# Side-chain requirements of an antibody Fv against a clostridial spore coat protein

A helical surface crowded with glutamate, lysine and glutamine poses a chemical problem: covering it strips water from polar groups, which then need new partners, while its tyrosines and aliphatic patches call for a close fit. The surface here belongs to a spore coat protein from Clostridia, and the binder is an antibody Fv. All structures and outcomes are predictions, with no measured affinities behind them.

Target sequence: MANQKQQIAVKNLLSLNDILGAEKLCYEKLEAYIEQAKDKELIALLTDLKQSAQAHYGAVYNYLKSHQQ

Starting design: VH: QVQLVESGGGVVQPGRSLRLSCAASGFTFSDYSMHWVRQAPGKGLEWVAVMRYDNLYEDYVDSVKGRFTISRDNSKNTLYLQMNRLRAEDTAVYYCARRKRPTFWDENPSKHYGLDVWGQGTTVTVSS VL: DIQMTQSPSSLSASVGDRVTITCRASQGIVFQLGWYQQKPGKAPKRLIYADDNLESGVPSRFSGSGSGTEFTLTISSVQPEDFVTYYCLQSNSYPYTFGGGTKVEIK

Predicted structure:
Amino acid sequence: MANQKQQIAVKNLLSLNDILGAEKLCYEKLEAYIEQAKDKELIALLTDLKQSAQAHYGAVYNYLKSHQQ
Amino acid sequence: QVQLVESGGGVVQPGRSLRLSCAASGFTFSDYSMHWVRQAPGKGLEWVAVMRYDNLYEDYVDSVKGRFTISRDNSKNTLYLQMNRLRAEDTAVYYCARRKRPTFWDENPSKHYGLDVWGQGTTVTVSS
Amino acid sequence: DIQMTQSPSSLSASVGDRVTITCRASQGIVFQLGWYQQKPGKAPKRLIYADDNLESGVPSRFSGSGSGTEFTLTISSVQPEDFVTYYCLQSNSYPYTFGGGTKVEIK
Repeated sequence: MANQKQQIAVKNLLSLNDILGAEKLCYEKLEAYIEQAKDKELIALLTDLKQSAQAHYGAVYNYLKSHQQ
Repeated sequence: QVQLVESGGGVVQPGRSLRLSCAASGFTFSDYSMHWVRQAPGKGLEWVAVMRYDNLYEDYVDSVKGRFTISRDNSKNTLYLQMNRLRAEDTAVYYCARRKRPTFWDENPSKHYGLDVWGQGTTVTVSS
Repeated sequence: DIQMTQSPSSLSASVGDRVTITCRASQGIVFQLGWYQQKPGKAPKRLIYADDNLESGVPSRFSGSGSGTEFTLTISSVQPEDFVTYYCLQSNSYPYTFGGGTKVEIK
């Protein structure tokens, strides 16, 4: 029972760490795209997506922080 | 070596104008957004203004809007701050600082967040 | 505008002490918090970028931690040259804003 709980928690931890990395990469690429875009509607969309990546990262980070020893 | 050197500070009366310059060397100036940051005597740091690397975007702290104008000349590797209608509360050391534009090619883009290199500052004193 | 609340405003320490300085942001600034050191009469120098990354050439006794709204600069064993002033900076949105500063003084 304890080994099965740890295995499930380890899989969740690995998945959440992958999500953190993906959100950071998404944020970094969106910043570069915004600086090169000229269309105002595209810039607005990319900015919304960038801010979402920040929020997703923060939420996952806080979840992991609150569930660590 | 990467260097930023401010000049143009001095003592002036309220209501007068000054123009600050920041000469850049040792890096590709047009790859960087440039910032002015000031520090009143005995006080903390206050961000003042930005001019984006391409001359197409600028912004200011509210207390200087309408009085200060930031500009840059990429052909001379120089940043400027035109300060009009100076007030006593504008008395400070003025620093220029840089931030690299984001690019697709960066292997570590987050290293370029914030202000990585600063000049030594130039002093502006506004007193009657 | 994003307000940065830095604490303490000053502290006293002896050489070798562990020093901790905190900044709290009024809204989330993930990836865009930096820590700066300023010696008297000198320009600020960046120590930490992007929340918790150590700048090249900065001693390993300095570390940053946190993300989102609460951030900490730690000096694991304070050295004589570290008794100076420290600032956090958010560079997430204009206007950029600094914390009020922390002066680290020798006890």

Numbering is sequential along each chain. Each variant is compared with the parent sequence, the best design up to that point.

## Heavy Arg52→Ser and heavy Ser110→Asn

Heavy Arg52→Ser with heavy Ser110→Asn comes out behind in the prediction. In the parent, CDR-H2 Arg52 only grazes target Glu35, and CDR-H3 Ser110 grazes target Lys24 and Glu28. The variant cannot be placed reliably, which such light contacts do little to explain.

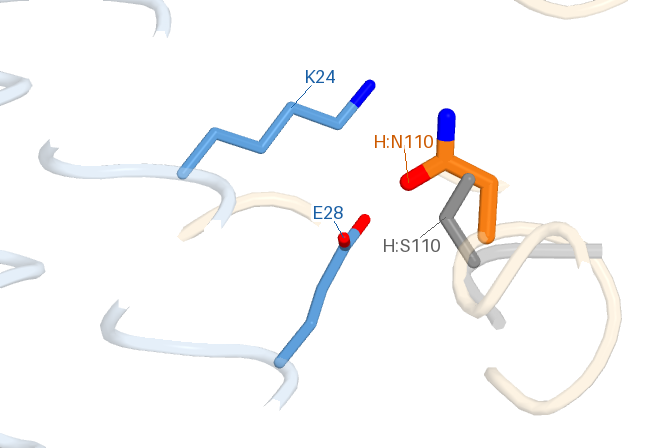
Heavy Ser110→Asn, overlaid on the parent pose near target Lys24 and Glu28, with the old side chain gray, the new orange and target residues blue. These views use one predicted model apiece and draw its polar contacts as dashes; only those that persist from model to model count as bonds in the text.

## Heavy Phe104→Val and light Phe31→Asp

With heavy Phe104→Val and light Phe31→Asp, the modelled interface deteriorates. Phe104 in CDR-H3 lies against target Tyr33 and Gln36, its backbone hydrogen-bonded to Lys29. Phe31 in CDR-L1 covers target Lys24, Tyr27, Gln54 and Tyr57. Losing both rings probably removes much of the buried surface, and no dependable pose remains.

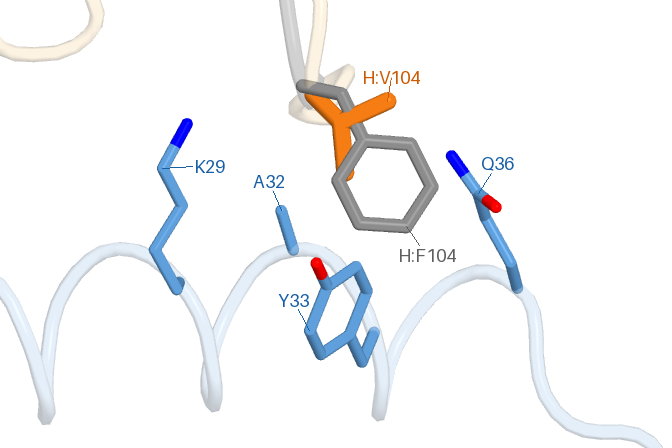
Heavy Phe104→Val beside target Lys29, Ala32, Tyr33 and Gln36.

## Heavy Leu56→His and light Ser93→Leu

The variant carrying heavy Leu56→His and light Ser93→Leu is far superior by the score. Neither original residue makes steady contact. His56 in CDR-H2 now rests against target Lys38, while Leu93 in CDR-L3 brushes target Thr47, Lys50 and Gln51.

Heavy Tyr53 loses a hydrogen bond to target Glu35, but heavy Arg52 settles against that glutamate and bonds to the backbone of target Ile34 and Ala37. Arginine plausibly suits the carbonyls exposed where this helix ends. Both substitutions are carried forward, their separate contributions unknown.

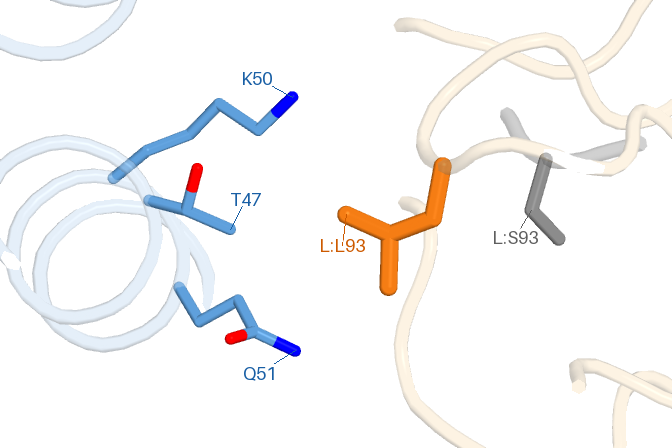
Light Ser93→Leu beside target Thr47, Lys50 and Gln51.

## Heavy Tyr57→Ile and heavy Pro102→Met

Heavy Tyr57→Ile and heavy Pro102→Met together improve the modelled interface. Ile57 preserves the tyrosine's contact with target Ile43, a natural aliphatic pairing. In CDR-H3, Met102 keeps proline's contacts with target Ala32 and Glu35, reaches Glu31 and adds a backbone hydrogen bond to Glu35. Proline lacks an amide hydrogen, so its replacement may be what permits this bond. Both changes enter the parent sequence.

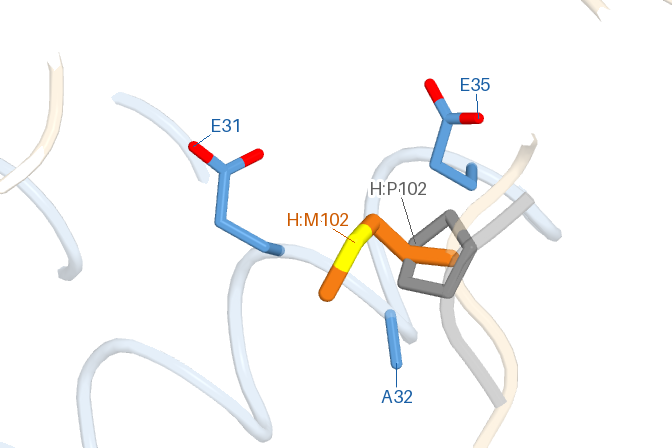
Heavy Pro102→Met beside target Glu31, Ala32 and Glu35.

## Heavy Arg101→His and light Phe31→Thr

Combining heavy Arg101→His with light Phe31→Thr is expected to hurt greatly. Arg101 in CDR-H3 skims target Glu35 and Gln36, histidine only Glu35. Thr31 retains faint contact with target Lys24 and Tyr27 and no longer reaches Gln54 or Tyr57. At target Glu31, a salt bridge from heavy Arg99 appears and a hydrogen bond from light Gln32 disappears. The lost aromatic packing seems the likelier cost.

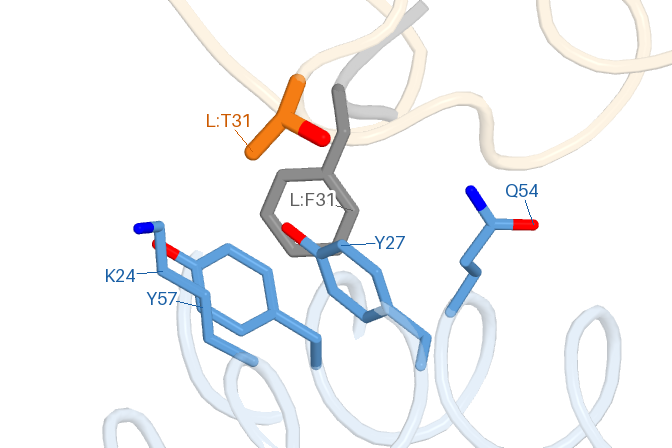
Light Phe31→Thr beside target Lys24, Tyr27, Gln54 and Tyr57.

## Heavy Arg101→Thr and light Phe31→Asn

Heavy Arg101→Thr plus light Phe31→Asn falls far behind in the prediction. Thr101 sits against target Glu35, but Asn31 merely grazes target Lys24 and Glu28, abandoning both tyrosines. Heavy Ile57 gains contact with target Lys40, and heavy Asp54 forms a salt bridge with target Lys38, whose charge also comes close to heavy Arg52. A small polar residue again appears to be a poor replacement for the ring, although losing Arg101 could contribute both times.

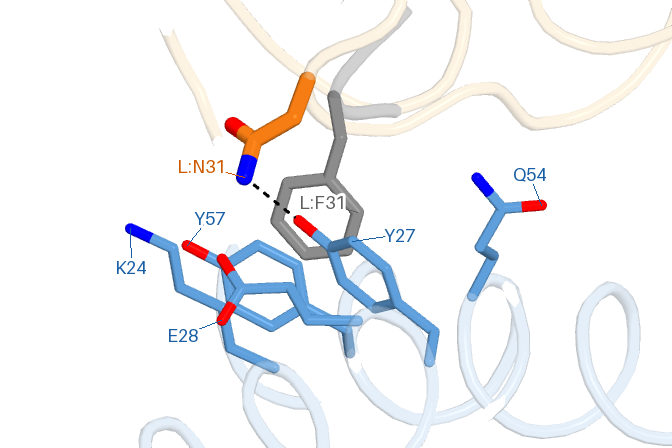
Light Phe31→Asn beside target Lys24, Tyr27, Glu28, Gln54 and Tyr57.

## Heavy Tyr53→Arg and light Leu93→Asn

Under heavy Tyr53→Arg and light Leu93→Asn, the modelled interface deteriorates sharply. Tyr53 lies against target Glu35 and bonds to its backbone, whereas arginine finds no steady partner despite its complementary charge. Asn93 loses leucine's light contacts. Heavy Arg52 also gives up its bond to Glu35, and heavy His56 and Ile57 release target Lys38 and Ile43, suggesting that CDR-H2 loosens as a unit.

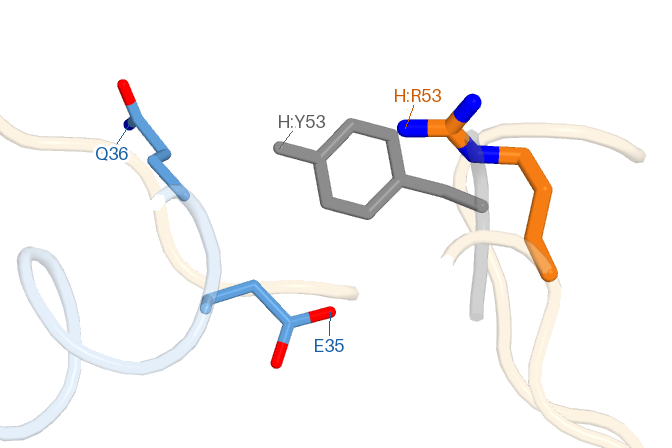
Heavy Tyr53→Arg beside target Glu35 and Gln36.

## Heavy Arg99→Pro and heavy Phe104→Leu

The pairing of heavy Arg99→Pro with heavy Phe104→Leu is markedly inferior by the score. Arg99 lightly touches target Glu31 and Phe104 covers target Ala32, Tyr33 and Gln36, but neither replacement holds a contact. The pose shifts, costing heavy Met102 its hold on target Glu31 and its bond to Glu35, and light Val30 its packing against target Gln54. Proline may distort CDR-H3, or leucine may anchor it poorly.

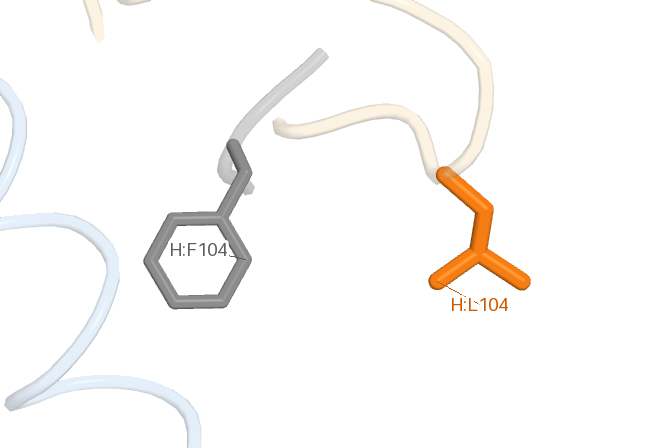
Heavy Phe104→Leu, with the parent overlaid on the new pose and no target residue near enough to draw.

## Heavy Ser33→Tyr and heavy Arg99→Lys

Heavy Ser33→Tyr with heavy Arg99→Lys comes out far behind in the prediction. Ser33 in CDR-H1 just reaches target Glu35, as Arg99 does target Glu31, and the variant has no trustworthy placement. Tyrosine might crowd the site, or lysine fail to reproduce arginine's geometry, but these slight contacts cannot settle the matter.

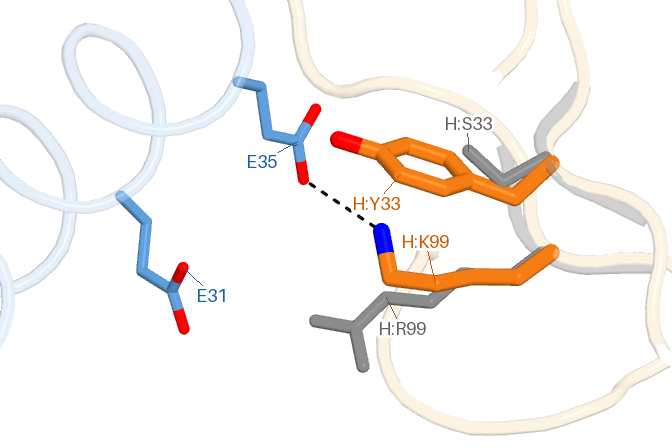
Heavy Ser33→Tyr and Arg99→Lys beside target Glu31 and Glu35.

## Heavy Arg52→Ser and heavy Tyr53→Arg

A large predicted loss follows heavy Arg52→Ser and heavy Tyr53→Arg. Arg52 bonds to the backbone of target Ile34, Glu35 and Ala37, with Tyr53 also bonding to Glu35. The variant's pose is uncertain. Serine is presumably too short to span these groups, and an arginine one position along does not appear to compensate.

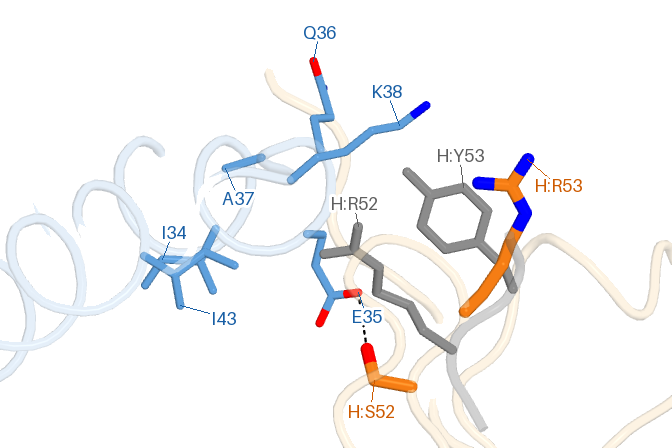
Heavy Arg52→Ser and Tyr53→Arg beside target Ile34, Glu35, Gln36, Ala37, Lys38 and Ile43.

## Heavy Met102→Thr and light Gln32→Arg

Heavy Met102→Thr together with light Gln32→Arg is expected to help. Thr102 gives up methionine's packing but keeps the backbone bond to target Glu35. In CDR-L1, Gln32 hydrogen-bonds to target Tyr27 and Glu31; arginine instead lies against the tyrosine and forms a salt bridge with the glutamate. Heavy Arg99 gains a salt bridge to target Glu35, while light Phe31 loses target Gln54. Better charge pairing along this acidic helix face may explain the gain, and both substitutions join the parent sequence.

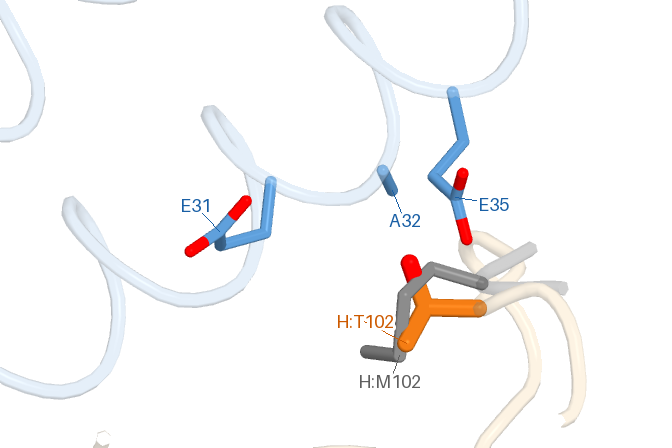
Heavy Met102→Thr beside target Glu31, Ala32 and Glu35.

## Heavy Thr102→Gln and light Val30→Asn

The variant with heavy Thr102→Gln and light Val30→Asn is much inferior by the score, and its placement is unreliable. Thr102 bonds to target Glu35 through its backbone. Val30 in CDR-L1 does likewise with target Gln54 and nestles against Tyr57. Because long methionine is tolerated at heavy 102, size alone is an unlikely explanation; a polar amide may instead suit Tyr57 poorly.

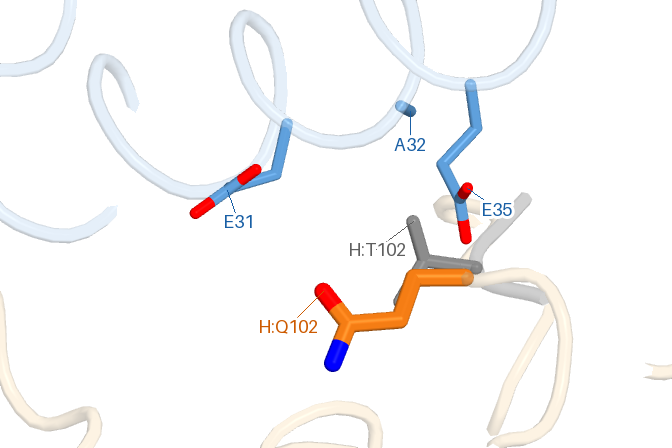
Heavy Thr102→Gln, overlaid on the parent pose near target Glu31, Ala32 and Glu35.

## Heavy Phe104→Leu and light Phe31→Tyr

Heavy Phe104→Leu and light Phe31→Tyr make the modelled interface deteriorate considerably. Leu104 keeps target Ala32 and Tyr33 but loses Gln36 and the backbone bond to Lys29. Tyr31 keeps target Lys24 but neither tyrosine. Neighbours rearrange: heavy Thr102 gains target Ala32, heavy Pro109 leaves Glu28, and heavy Tyr113 trades Tyr27 for a bond to Glu28. Light Val30 gains target Tyr27 but loses its bond to Gln54. Even conservative changes, made together, seem to upset the fit.

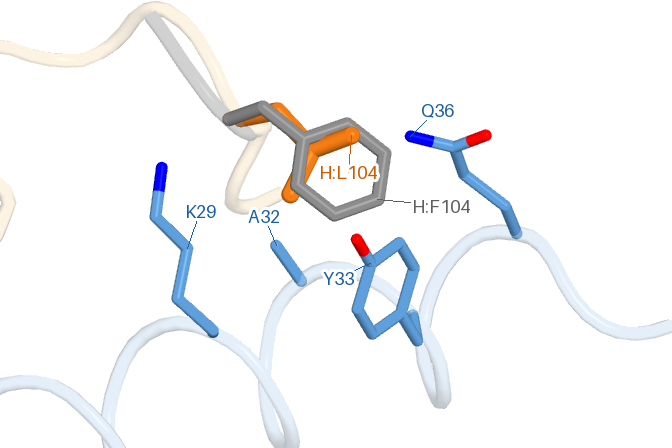
Heavy Phe104→Leu beside target Lys29, Ala32, Tyr33 and Gln36.

## Heavy Thr102→Val and light Phe31→Tyr

Heavy Thr102→Val alongside light Phe31→Tyr is expected to hurt severely. With no reliable pose, neither the bond to target Glu35 nor the ring's packing against target Lys24, Tyr27 and Tyr57 can be confirmed. Tyr31 recurs from the previous variant, so its hydroxyl may be hard to accommodate, though it is never tested alone.

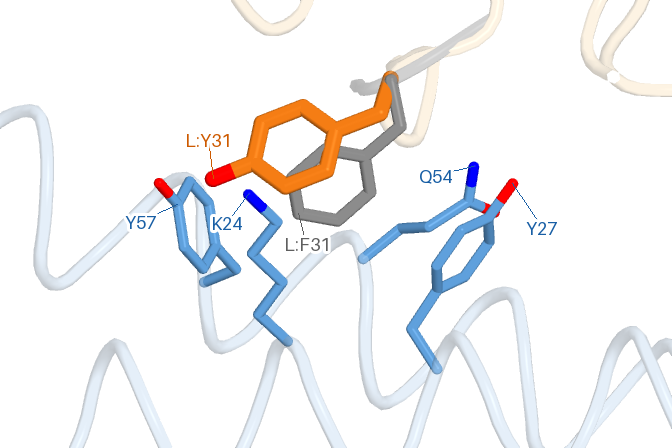
Light Phe31→Tyr, overlaid on the parent pose near target Lys24, Tyr27, Gln54 and Tyr57.

## Light Asn92→Asp and light Leu93→Ser

Light Asn92→Asp and light Leu93→Ser leave the variant far behind in the prediction. In CDR-L3, Asn92 bonds to target Gln54 and, through both backbone and side chain, to Lys50. Aspartate keeps only Gln54, forming no salt bridge with the lysine. Ser93 loses leucine's packing against target Gln51. Distant contacts also lapse, heavy Ile57 with target Ile43 and heavy Phe104 with target Gln36, hinting that this loop steadies the whole interface.

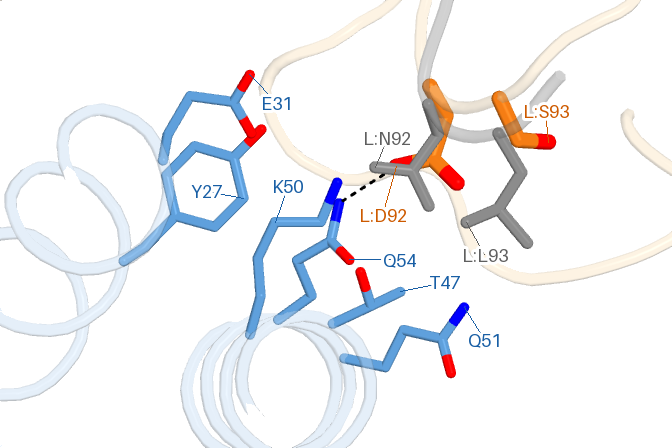
Light Asn92→Asp and Leu93→Ser beside target Tyr27, Glu31, Thr47, Lys50, Gln51 and Gln54.

## Heavy Thr102→Pro and light Val30→Ile

With heavy Thr102→Pro and light Val30→Ile, the design is far inferior by the score and cannot be docked with confidence. Proline cannot donate a backbone hydrogen bond to target Glu35, yet the starting design accommodates it. The larger isoleucine might therefore contribute by crowding target Gln54 and Tyr57, where valine fits.

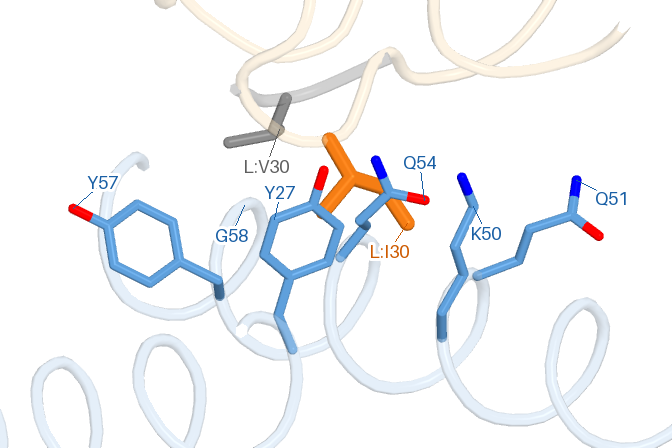
Light Val30→Ile, overlaid on the parent pose near target Tyr27, Lys50, Gln51, Gln54, Tyr57 and Gly58.

## The resulting design

The best design combines heavy Leu56→His, Tyr57→Ile and Pro102→Thr with light Gln32→Arg and Ser93→Leu. It comes out far ahead of the start in the prediction, with a confidently modelled interface.

Final design: VH: QVQLVESGGGVVQPGRSLRLSCAASGFTFSDYSMHWVRQAPGKGLEWVAVMRYDNHIEDYVDSVKGRFTISRDNSKNTLYLQMNRLRAEDTAVYYCARRKRTTFWDENPSKHYGLDVWGQGTTVTVSS VL: DIQMTQSPSSLSASVGDRVTITCRASQGIVFRLGWYQQKPGKAPKRLIYADDNLESGVPSRFSGSGSGTEFTLTISSVQPEDFVTYYCLQSNLYPYTFGGGTKVEIK

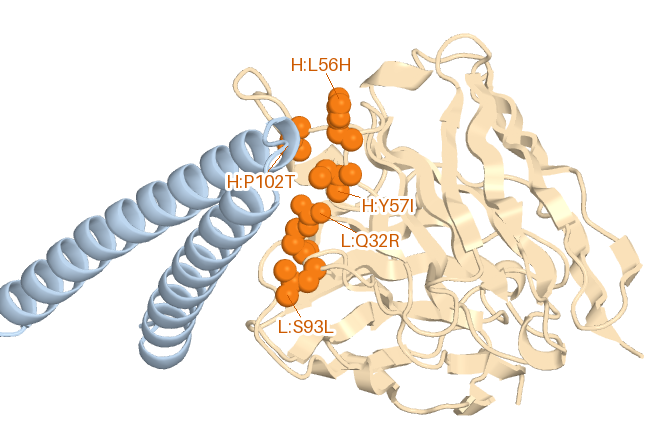
The final complex, with the target pale blue, the binder pale orange and side chains that differ from the start as orange spheres.

## What the target asks of a binder

The predictions favor phenylalanine at heavy 104, against target Ala32, Tyr33 and Gln36, and at light 31, against target Lys24, Tyr27 and Tyr57. They favor arginines at heavy 99 and light 32 for target Glu35 and Glu31, and a residue at heavy 102, such as threonine, whose backbone can bond to Glu35.

At the helix end, heavy Arg52 and Tyr53 engage the target backbone, while heavy His56 and Ile57 cover target Lys38, Lys40 and Ile43. On the light chain, compact Val30, hydrogen-bonding Asn92 and aliphatic Leu93 suit target Lys50, Gln51, Gln54 and Tyr57.

The predictions disfavor replacing either phenylalanine, even conservatively, shortening heavy Arg52, or adding charge at heavy 53 or light 92 merely because an opposite charge lies nearby. Since every variant changes two residues, these preferences are inferences from combinations.